# Substitutions in a minibinder for the toxin RelE

A tryptophan on a helix, surrounded by other aromatic side chains and by lysines, marks this site on the addiction module toxin RelE from the Patescibacteria group. The binder is a helical minibinder of 65 residues. All structures and outcomes here are computed predictions, and binding has not been measured.

Target sequence: MYQLIFGENFWKIYQHECGRNRQLKQKVVKALKQLAVDPKQQGLKAHKVGTTKFGEKWSASITGDLRVIWDYSQEKGKILVLGLGGHSGGKKVYR

Starting binder: MSEKRYKRLLDLFEMYYEDFKEIMAENGGGGATNEAAFKVIKSMLSDKGYSDDEIREVGKEVQNR

Structure prediction before any mutation:
Amino acid sequence: MYQLIFGENFWKIYQHECGRNRQLKQKVVKALKQLAVDPKQQGLKAHKVGTTKFGEKWSASITGDLRVIWDYSQEKGKILVLGLGGHSGGKKVYR
Amino acid sequence: MSEKRYKRLLDLFEMYYEDFKEIMAENGGGGATNEAAFKVIKSMLSDKGYSDDEIREVGKEVQNR
């Protein structure tokens, strides 16, 4: 079981991506709980992606459209949660 | 600060605080982090153009609930 460490801008990204969408926020929380238990579990579909902001990082599915960007920490038993991003581009760049 | 602006800021502050608590509760860290939560929330509200005095006033209200 991993402890999640949230990156500097995660909270801002979370508010930007989810806004007032309570159902989406609940799905994010569920996915983060699953990530902490086992980041490689089948339902998360963990795989590496190239990001412009963070370089090469891991992706885990939240919904068909939304994923969490994460990596293993240098500290044992910790996961760095960096951000969220949409599969389609339409909403991911707004303030 | 106007009543409308105050209510908007209070609503936003409460939403951010609830989001922080929900995520941190799932990671077992909620009790130790109120100061960290408010620091992050105040930074986000400052980025949205609220003054330090406005944020402090509303933050006291949220803490008393």
């Amino acid at each position: 079981m991993y402890q999640l460490i949230f990156g500097e801008n995660f909270w801002k990204i979370y508010q930007h991506e989810c806004g007032r969408n309570r159902q989406l926020k609940q799905k994010v929380v569920k996915a983060l709980k699953q990530l902490a238990v086992d980041p490689k579990q089948q339902g998360l579909k963990a795989h590496k992606v190239g990001t412009t902001k963070f370089g090469e990082k891991w992706s885990a599915s939240i919904t068909g459209d939304l994923r969490v960007i994460w990596d293993y920490s240098q500290e044992k038993g910790k996961i760095l949660v960096l951000g969220l991003g949409g599969h389609s581009g339409g909403k991911k760049v707004y303030r | 600060m106007s009543e409308k602006r105050y209510k908007r800021l209070l609503d936003l502050f409460e939403m951010y605080y609830e989001d922080f608590k929900e995520i941190m509760a799932e990671n077992g860290g909620g009790g130790a982090t109120n100061e960290a939560a408010f620091k992050v929330i105040k930074s986000m509200l400052s980025d949205k153009g609220y003054s330090d005095d406005e944020i402090r006033e509303v933050g006291k209200e949220v803490q008393n609930r």

Each mutant carries substitutions in the binder and is compared with the baseline, the best design so far, from which it is made.

## E26→Y and D47→I

What happens when two acidic residues become tyrosine and isoleucine?

The pair is predicted to impair binding and is dropped. In the starting design, E26 touches target V29 and forms a salt bridge with target K33, while D47 pairs with target K12. Neither replacement can form a salt bridge, but the mutant cannot be placed reliably and the two effects cannot be separated.

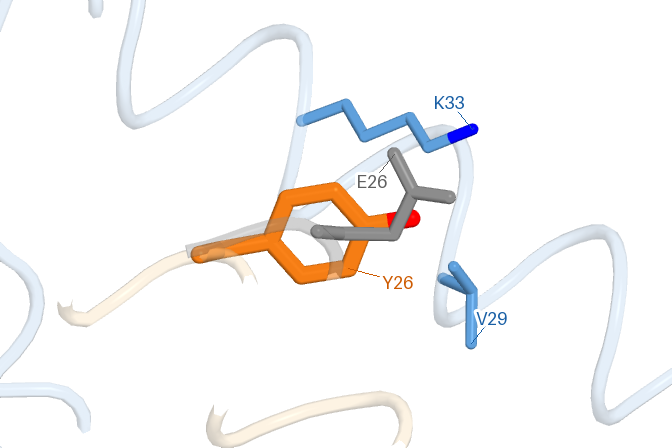
E26→Y beside target V29 and K33, with the old side chain gray, the new one orange and target residues blue. In every panel, a dashed line is a polar contact in that particular model; only those that persist from model to model count as bonds in the text.

## M44→L

Can leucine replace methionine on the binder's second helix?

This mutant scores below the baseline, so methionine stays. M44 lies against target W11 and K12. Shorter, branched leucine may fit these surroundings less well, though there is no dependable model of its contacts.

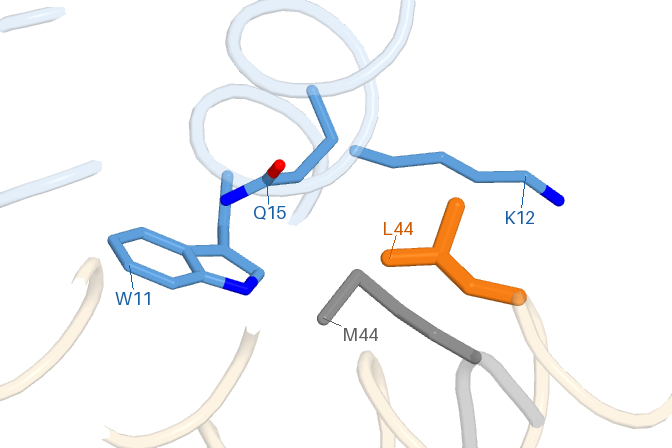
M44→L near target W11, K12 and Q15.

## Y16→V

How does valine fare in place of a first-helix tyrosine?

It is expected to reduce affinity and is not kept. Y16 rests on target Q15. The mutant's placement is uncertain, but valine plausibly lacks the reach and surface of the tyrosine.

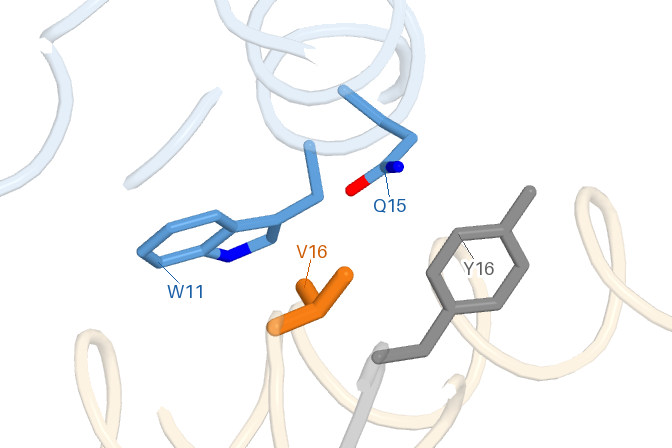
Y16→V with target W11 and Q15.

## F20→Y

What does adding a hydroxyl to this ring do?

It is predicted to improve binding greatly, and the mutant becomes the baseline. Both rings lie against target W11. Elsewhere, binder D19 and E22 gain salt bridges to target R22, and binder I23 reaches target F10. The hydroxyl may help seat the first helix, although the ring's own contacts do not show how.

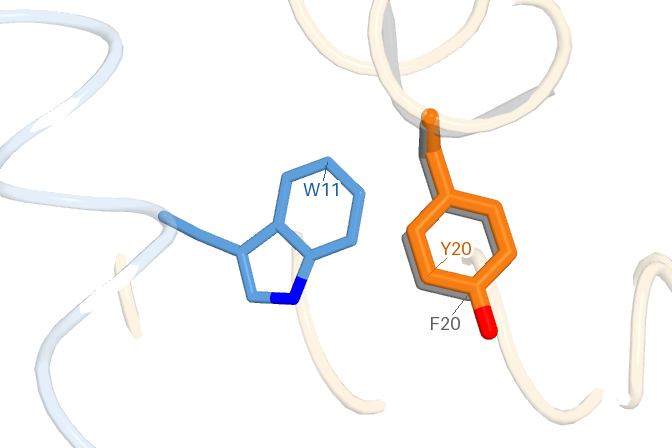
F20→Y next to target W11.

## D19→Y and V40→I

What follows from enlarging a side chain on each helix?

The mutant scores far below the baseline and is set aside. D19 touches target Y14, hydrogen-bonds to target Q15 and forms salt bridges with target R22 and K25, while V40 touches target W11. No trustworthy complex emerges. Losing the carboxylate is a plausible cause, but isoleucine may contribute.

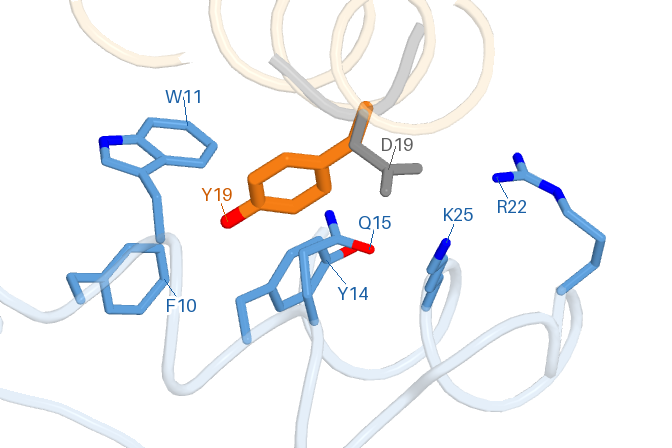
D19→Y, overlaid on the baseline's pose, among target Y14, Q15, R22 and K25.

## D19→P

How does proline do at the same position?

A large loss of affinity is expected, so D19 remains. Proline cannot reproduce the aspartate's bonds to target Q15, R22 and K25, and it lacks the backbone hydrogen that a helix relies on. Either could explain why the model finds no convincing arrangement.

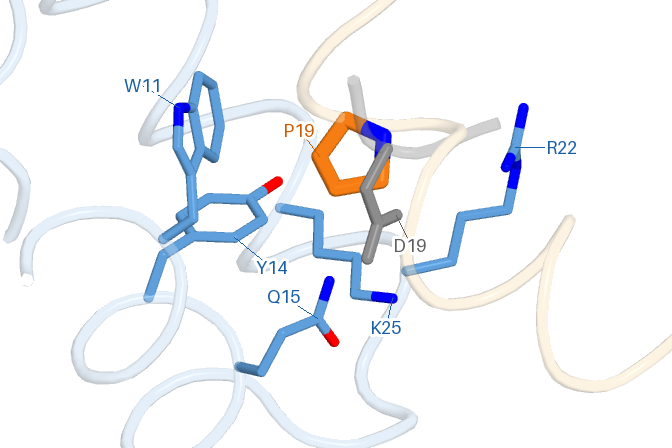
D19→P with target Y14, Q15, R22 and K25.

## D19→Y and S43→T

What if tyrosine at 19 comes with threonine at 43?

This pair is predicted to impair binding severely and is discarded. S43 only grazes target K12, whereas D19 sits in a polar network. The new contacts are uncertain, but the results at position 19 together suggest that the missing aspartate matters most.

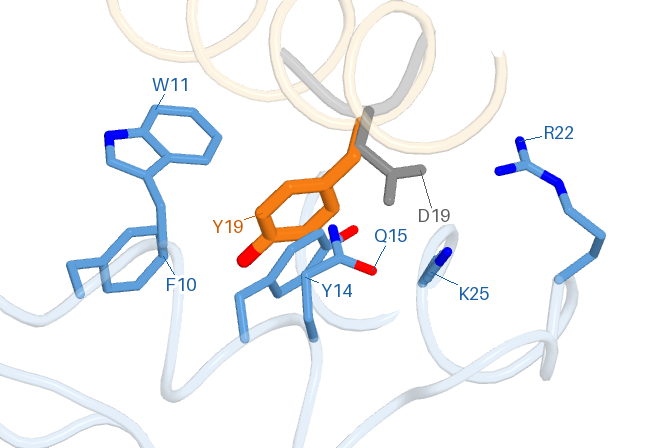
D19→Y, superimposed on the baseline's pose, near target W11, Y14, Q15, R22 and K25.

## V40→W and M44→W

What is the effect of two tryptophans on the second helix?

The mutant scores far below the baseline, which stands. V40 and M44 both meet target W11, and M44 also meets target K12. Two bulky rings may overcrowd this space, though no reliable structure confirms it.

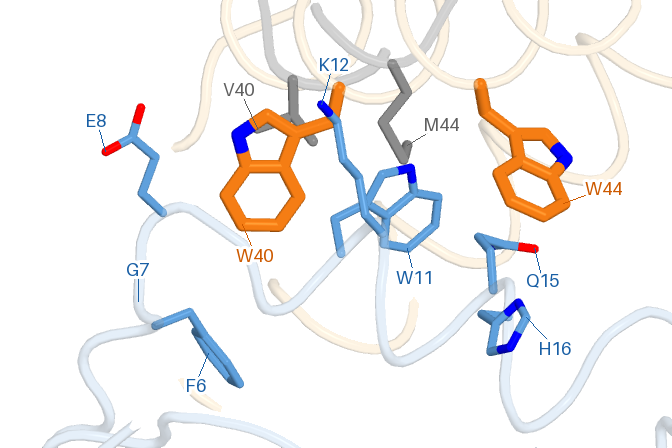
V40→W and M44→W around target F6, W11, K12 and Q15.

## D11→Q and E26→Q

What comes of exchanging two acids for neutral amides?

Predicted binding is about the same, and the baseline is retained. D11 pairs with target R20, but Q11 has no steady partner, and binder M15 loses its contact with that arginine. Q26 trades a salt bridge to target K33 for packing against target V29 and K33. Either these bridges add little or the packing compensates.

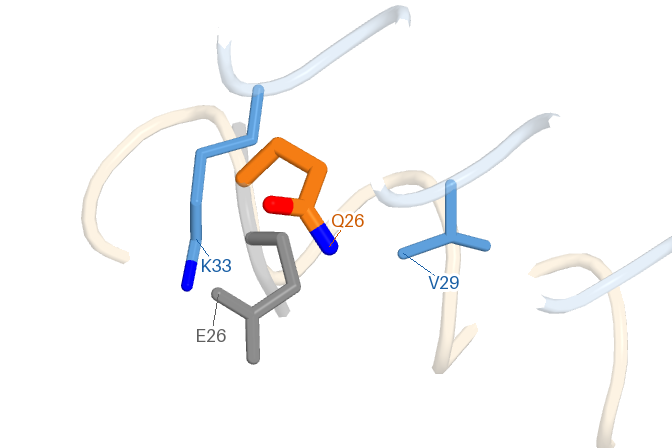
E26→Q beside target V29 and K33.

## D11→Q and Y16→H

And if glutamine at 11 is combined with histidine at 16?

The combination is expected to reduce affinity sharply and is not adopted. The original residues contact target R20 and Q15 respectively, and their replacements cannot be located with confidence. Since Q11 is tolerated in the previous mutant, suspicion falls on the smaller, more polar histidine, though it is not tested alone.

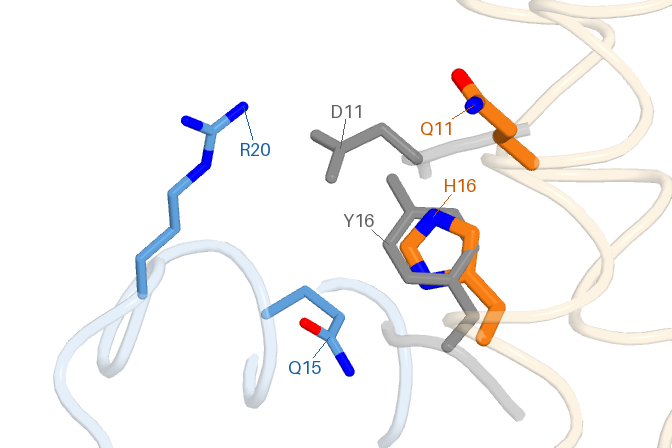
Y16→H and D11→Q with target Q15 and R20.

## M44→L

How does leucine at 44 fare with binder Y20 present?

Here it is predicted to improve binding, and it joins the baseline. L44 keeps methionine's contacts with target W11 and K12 and adds target Q15. The same substitution scores below the starting design when the binder has F20, so Y20 probably alters how the neighbors fit around the target's tryptophan.

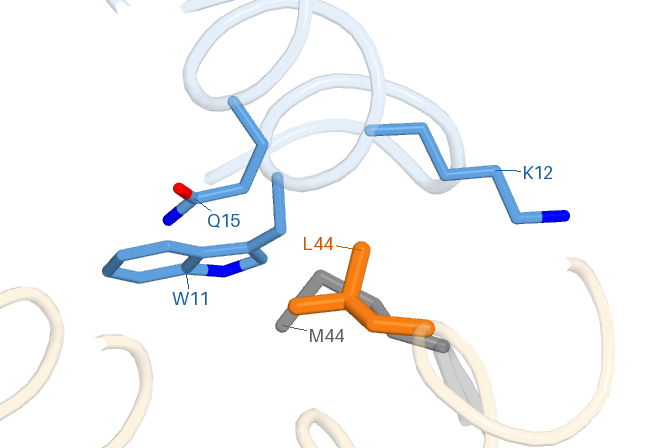
M44→L against target W11, K12 and Q15.

## Y20→A

What happens when the ring at 20 is trimmed to a methyl group?

The mutant scores far below the baseline, so Y20 stays. Alanine is probably too small to cover target W11 as tyrosine does, and the model no longer settles on a binding position.

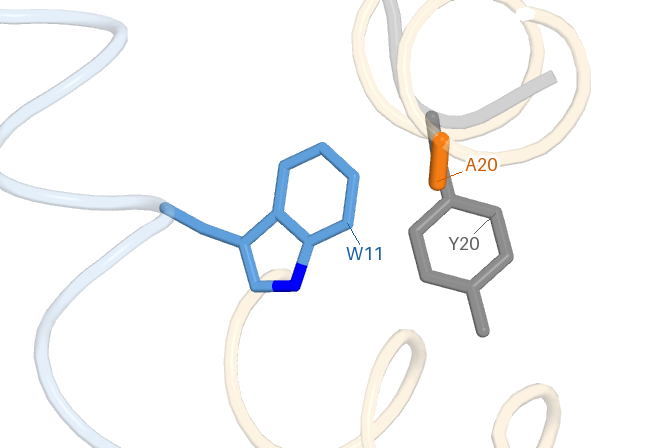
Y20→A beside target W11.

## E26→Y

What does tyrosine at 26 do on its own?

Expected affinity is essentially unchanged, and the substitution is not carried forward. Y26 still leans on target K33 but gives up the glutamate's salt bridge. Contact with the lysine's hydrocarbon stem may be worth about as much as pairing with its charge.

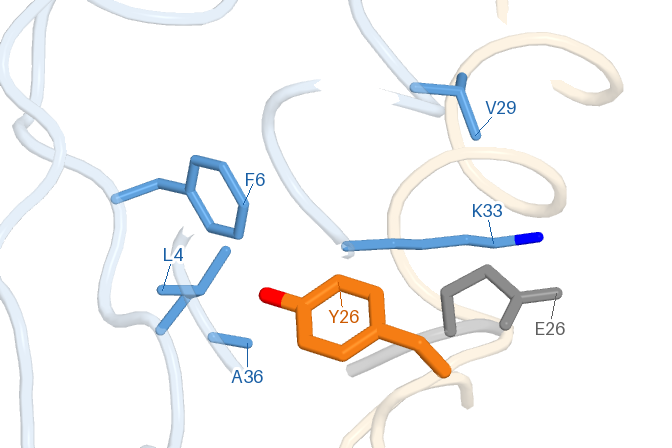
E26→Y among target L4, F6, V29, K33 and A36.

## L12→I

Does it matter if leucine becomes its isomer?

The change is predicted to impair binding greatly and is rejected. L12 only brushes target R20, and I12 makes no steady contact. Elsewhere, binder D11 and M15 lose target R20, and binder D19 loses target Y14. Binder Y16 and D19 gain contacts with target W11, as does binder V40 with target K12. This suggests a shifted interface, for reasons the local contacts do not reveal.

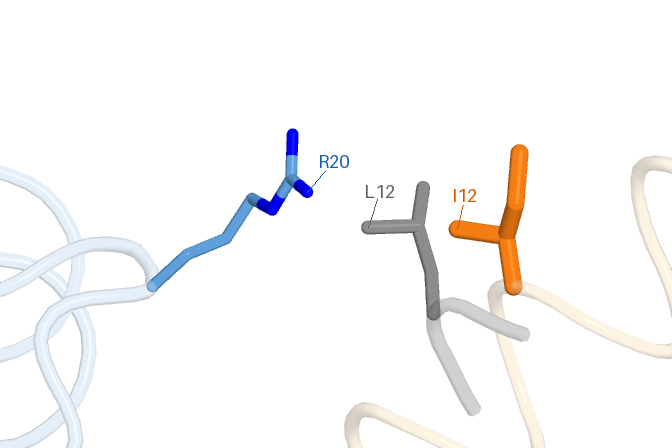
L12→I near target R20.

## E22→I and D47→R

What results from making one acid hydrophobic and reversing another's charge?

The mutant scores about level with the baseline, which is kept. I22 rests against target V29, which E22 hardly reaches. R47 still touches target K12, but puts a like charge where there was a salt bridge. A gain and a loss may cancel, or both may be small.

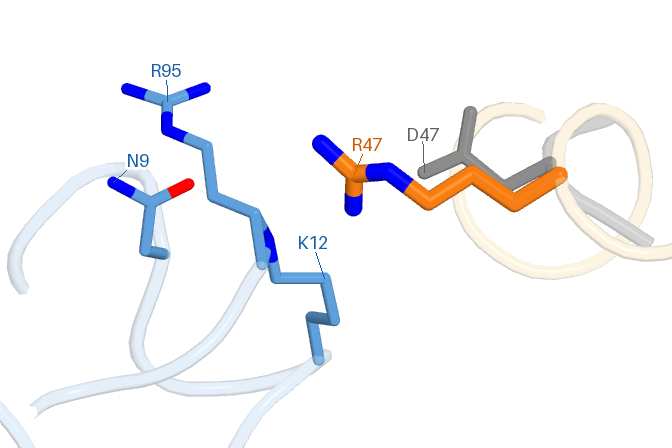
D47→R with target N9, K12 and R95.

## E26→I and G30→E

How do isoleucine on the first helix and glutamate in the loop fare together?

They are expected to enhance affinity, and both enter the baseline. I26 loses the salt bridge to target K33 but still touches that residue and reaches target L4 and L32. Binder E22 gains contact with target V29, and binder N27 with target Q3. Neither G30 nor E30 has a steady target partner. Hydrophobic packing at 26 is a plausible explanation, but neither substitution is tested alone.

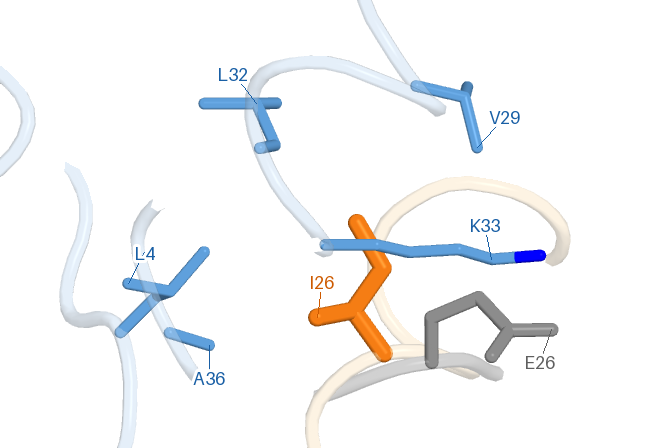
E26→I among target L4, V29, L32, K33 and A36.

## L12→P

What does proline do at position 12 of the first helix?

Predicted binding hardly moves, and leucine is retained. Both residues only skim target R20. The contacts do not explain why a usual helix breaker is tolerated here when isoleucine, on the previous baseline, is not.

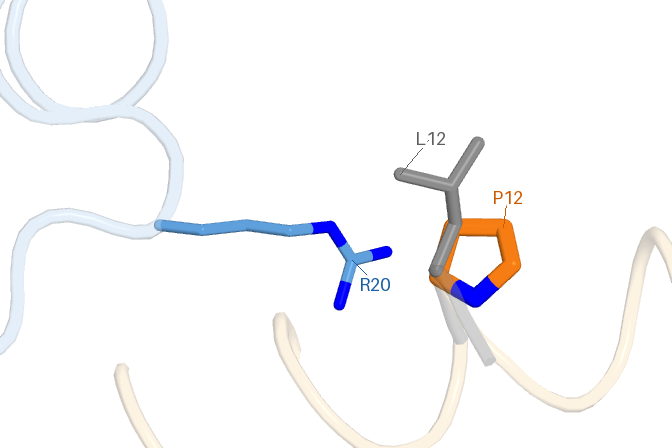
L12→P beside target R20.

## Y20→K

Can lysine stand in for the tyrosine at 20?

It is expected to reduce affinity greatly, so the baseline holds. K20 still lies against target W11, but binder L44 loses its contact with that ring. A flexible, charged chain probably supports this cluster less well than a flat aromatic one.

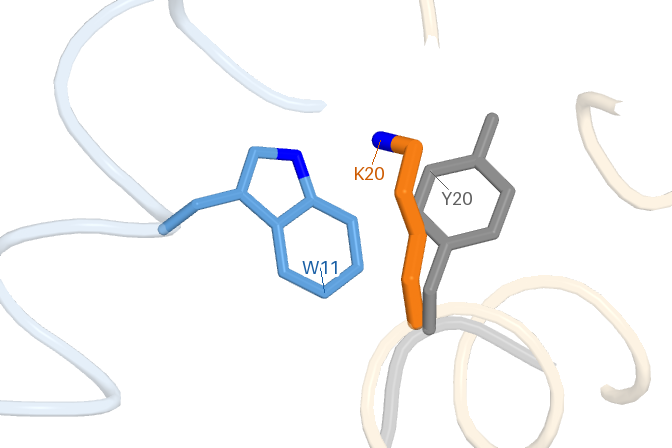
Y20→K next to target W11.

## The resulting design

The best design overall carries F20→Y, E26→I, G30→E and M44→L. It scores far above the start, and its interface is predicted with confidence.

Final binder: MSEKRYKRLLDLFEMYYEDYKEIMAINGGEGATNEAAFKVIKSLLSDKGYSDDEIREVGKEVQNR

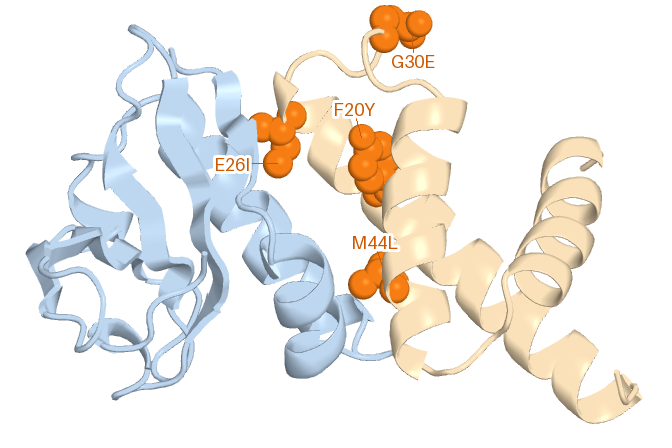
The final complex, with the target pale blue, the binder pale orange and side chains that differ from the start as orange spheres.

## What this target wants from a binder

The predictions favor a snug cluster around target W11: tyrosine at binder position 20, valine at 40 and, once that tyrosine is present, leucine at 44. Binder I23, which is never varied, extends the cluster to target F6, F10, Y14 and L32.

Beside this core, they favor aspartate at 19, bonded to target Q15 and K25, and tyrosine at 16 against target Q15. Isoleucine at 26, accompanied by glutamate at 30, suits the patch formed by target L4, L32 and K33. The outer salt bridges from binder positions 11, 26 and 47 appear more negotiable, at least with Y20 in place.

The predictions argue against replacing binder D19, shrinking the side chain at 16, putting alanine or lysine at 20, placing tryptophans at both 40 and 44, and using isoleucine at 12.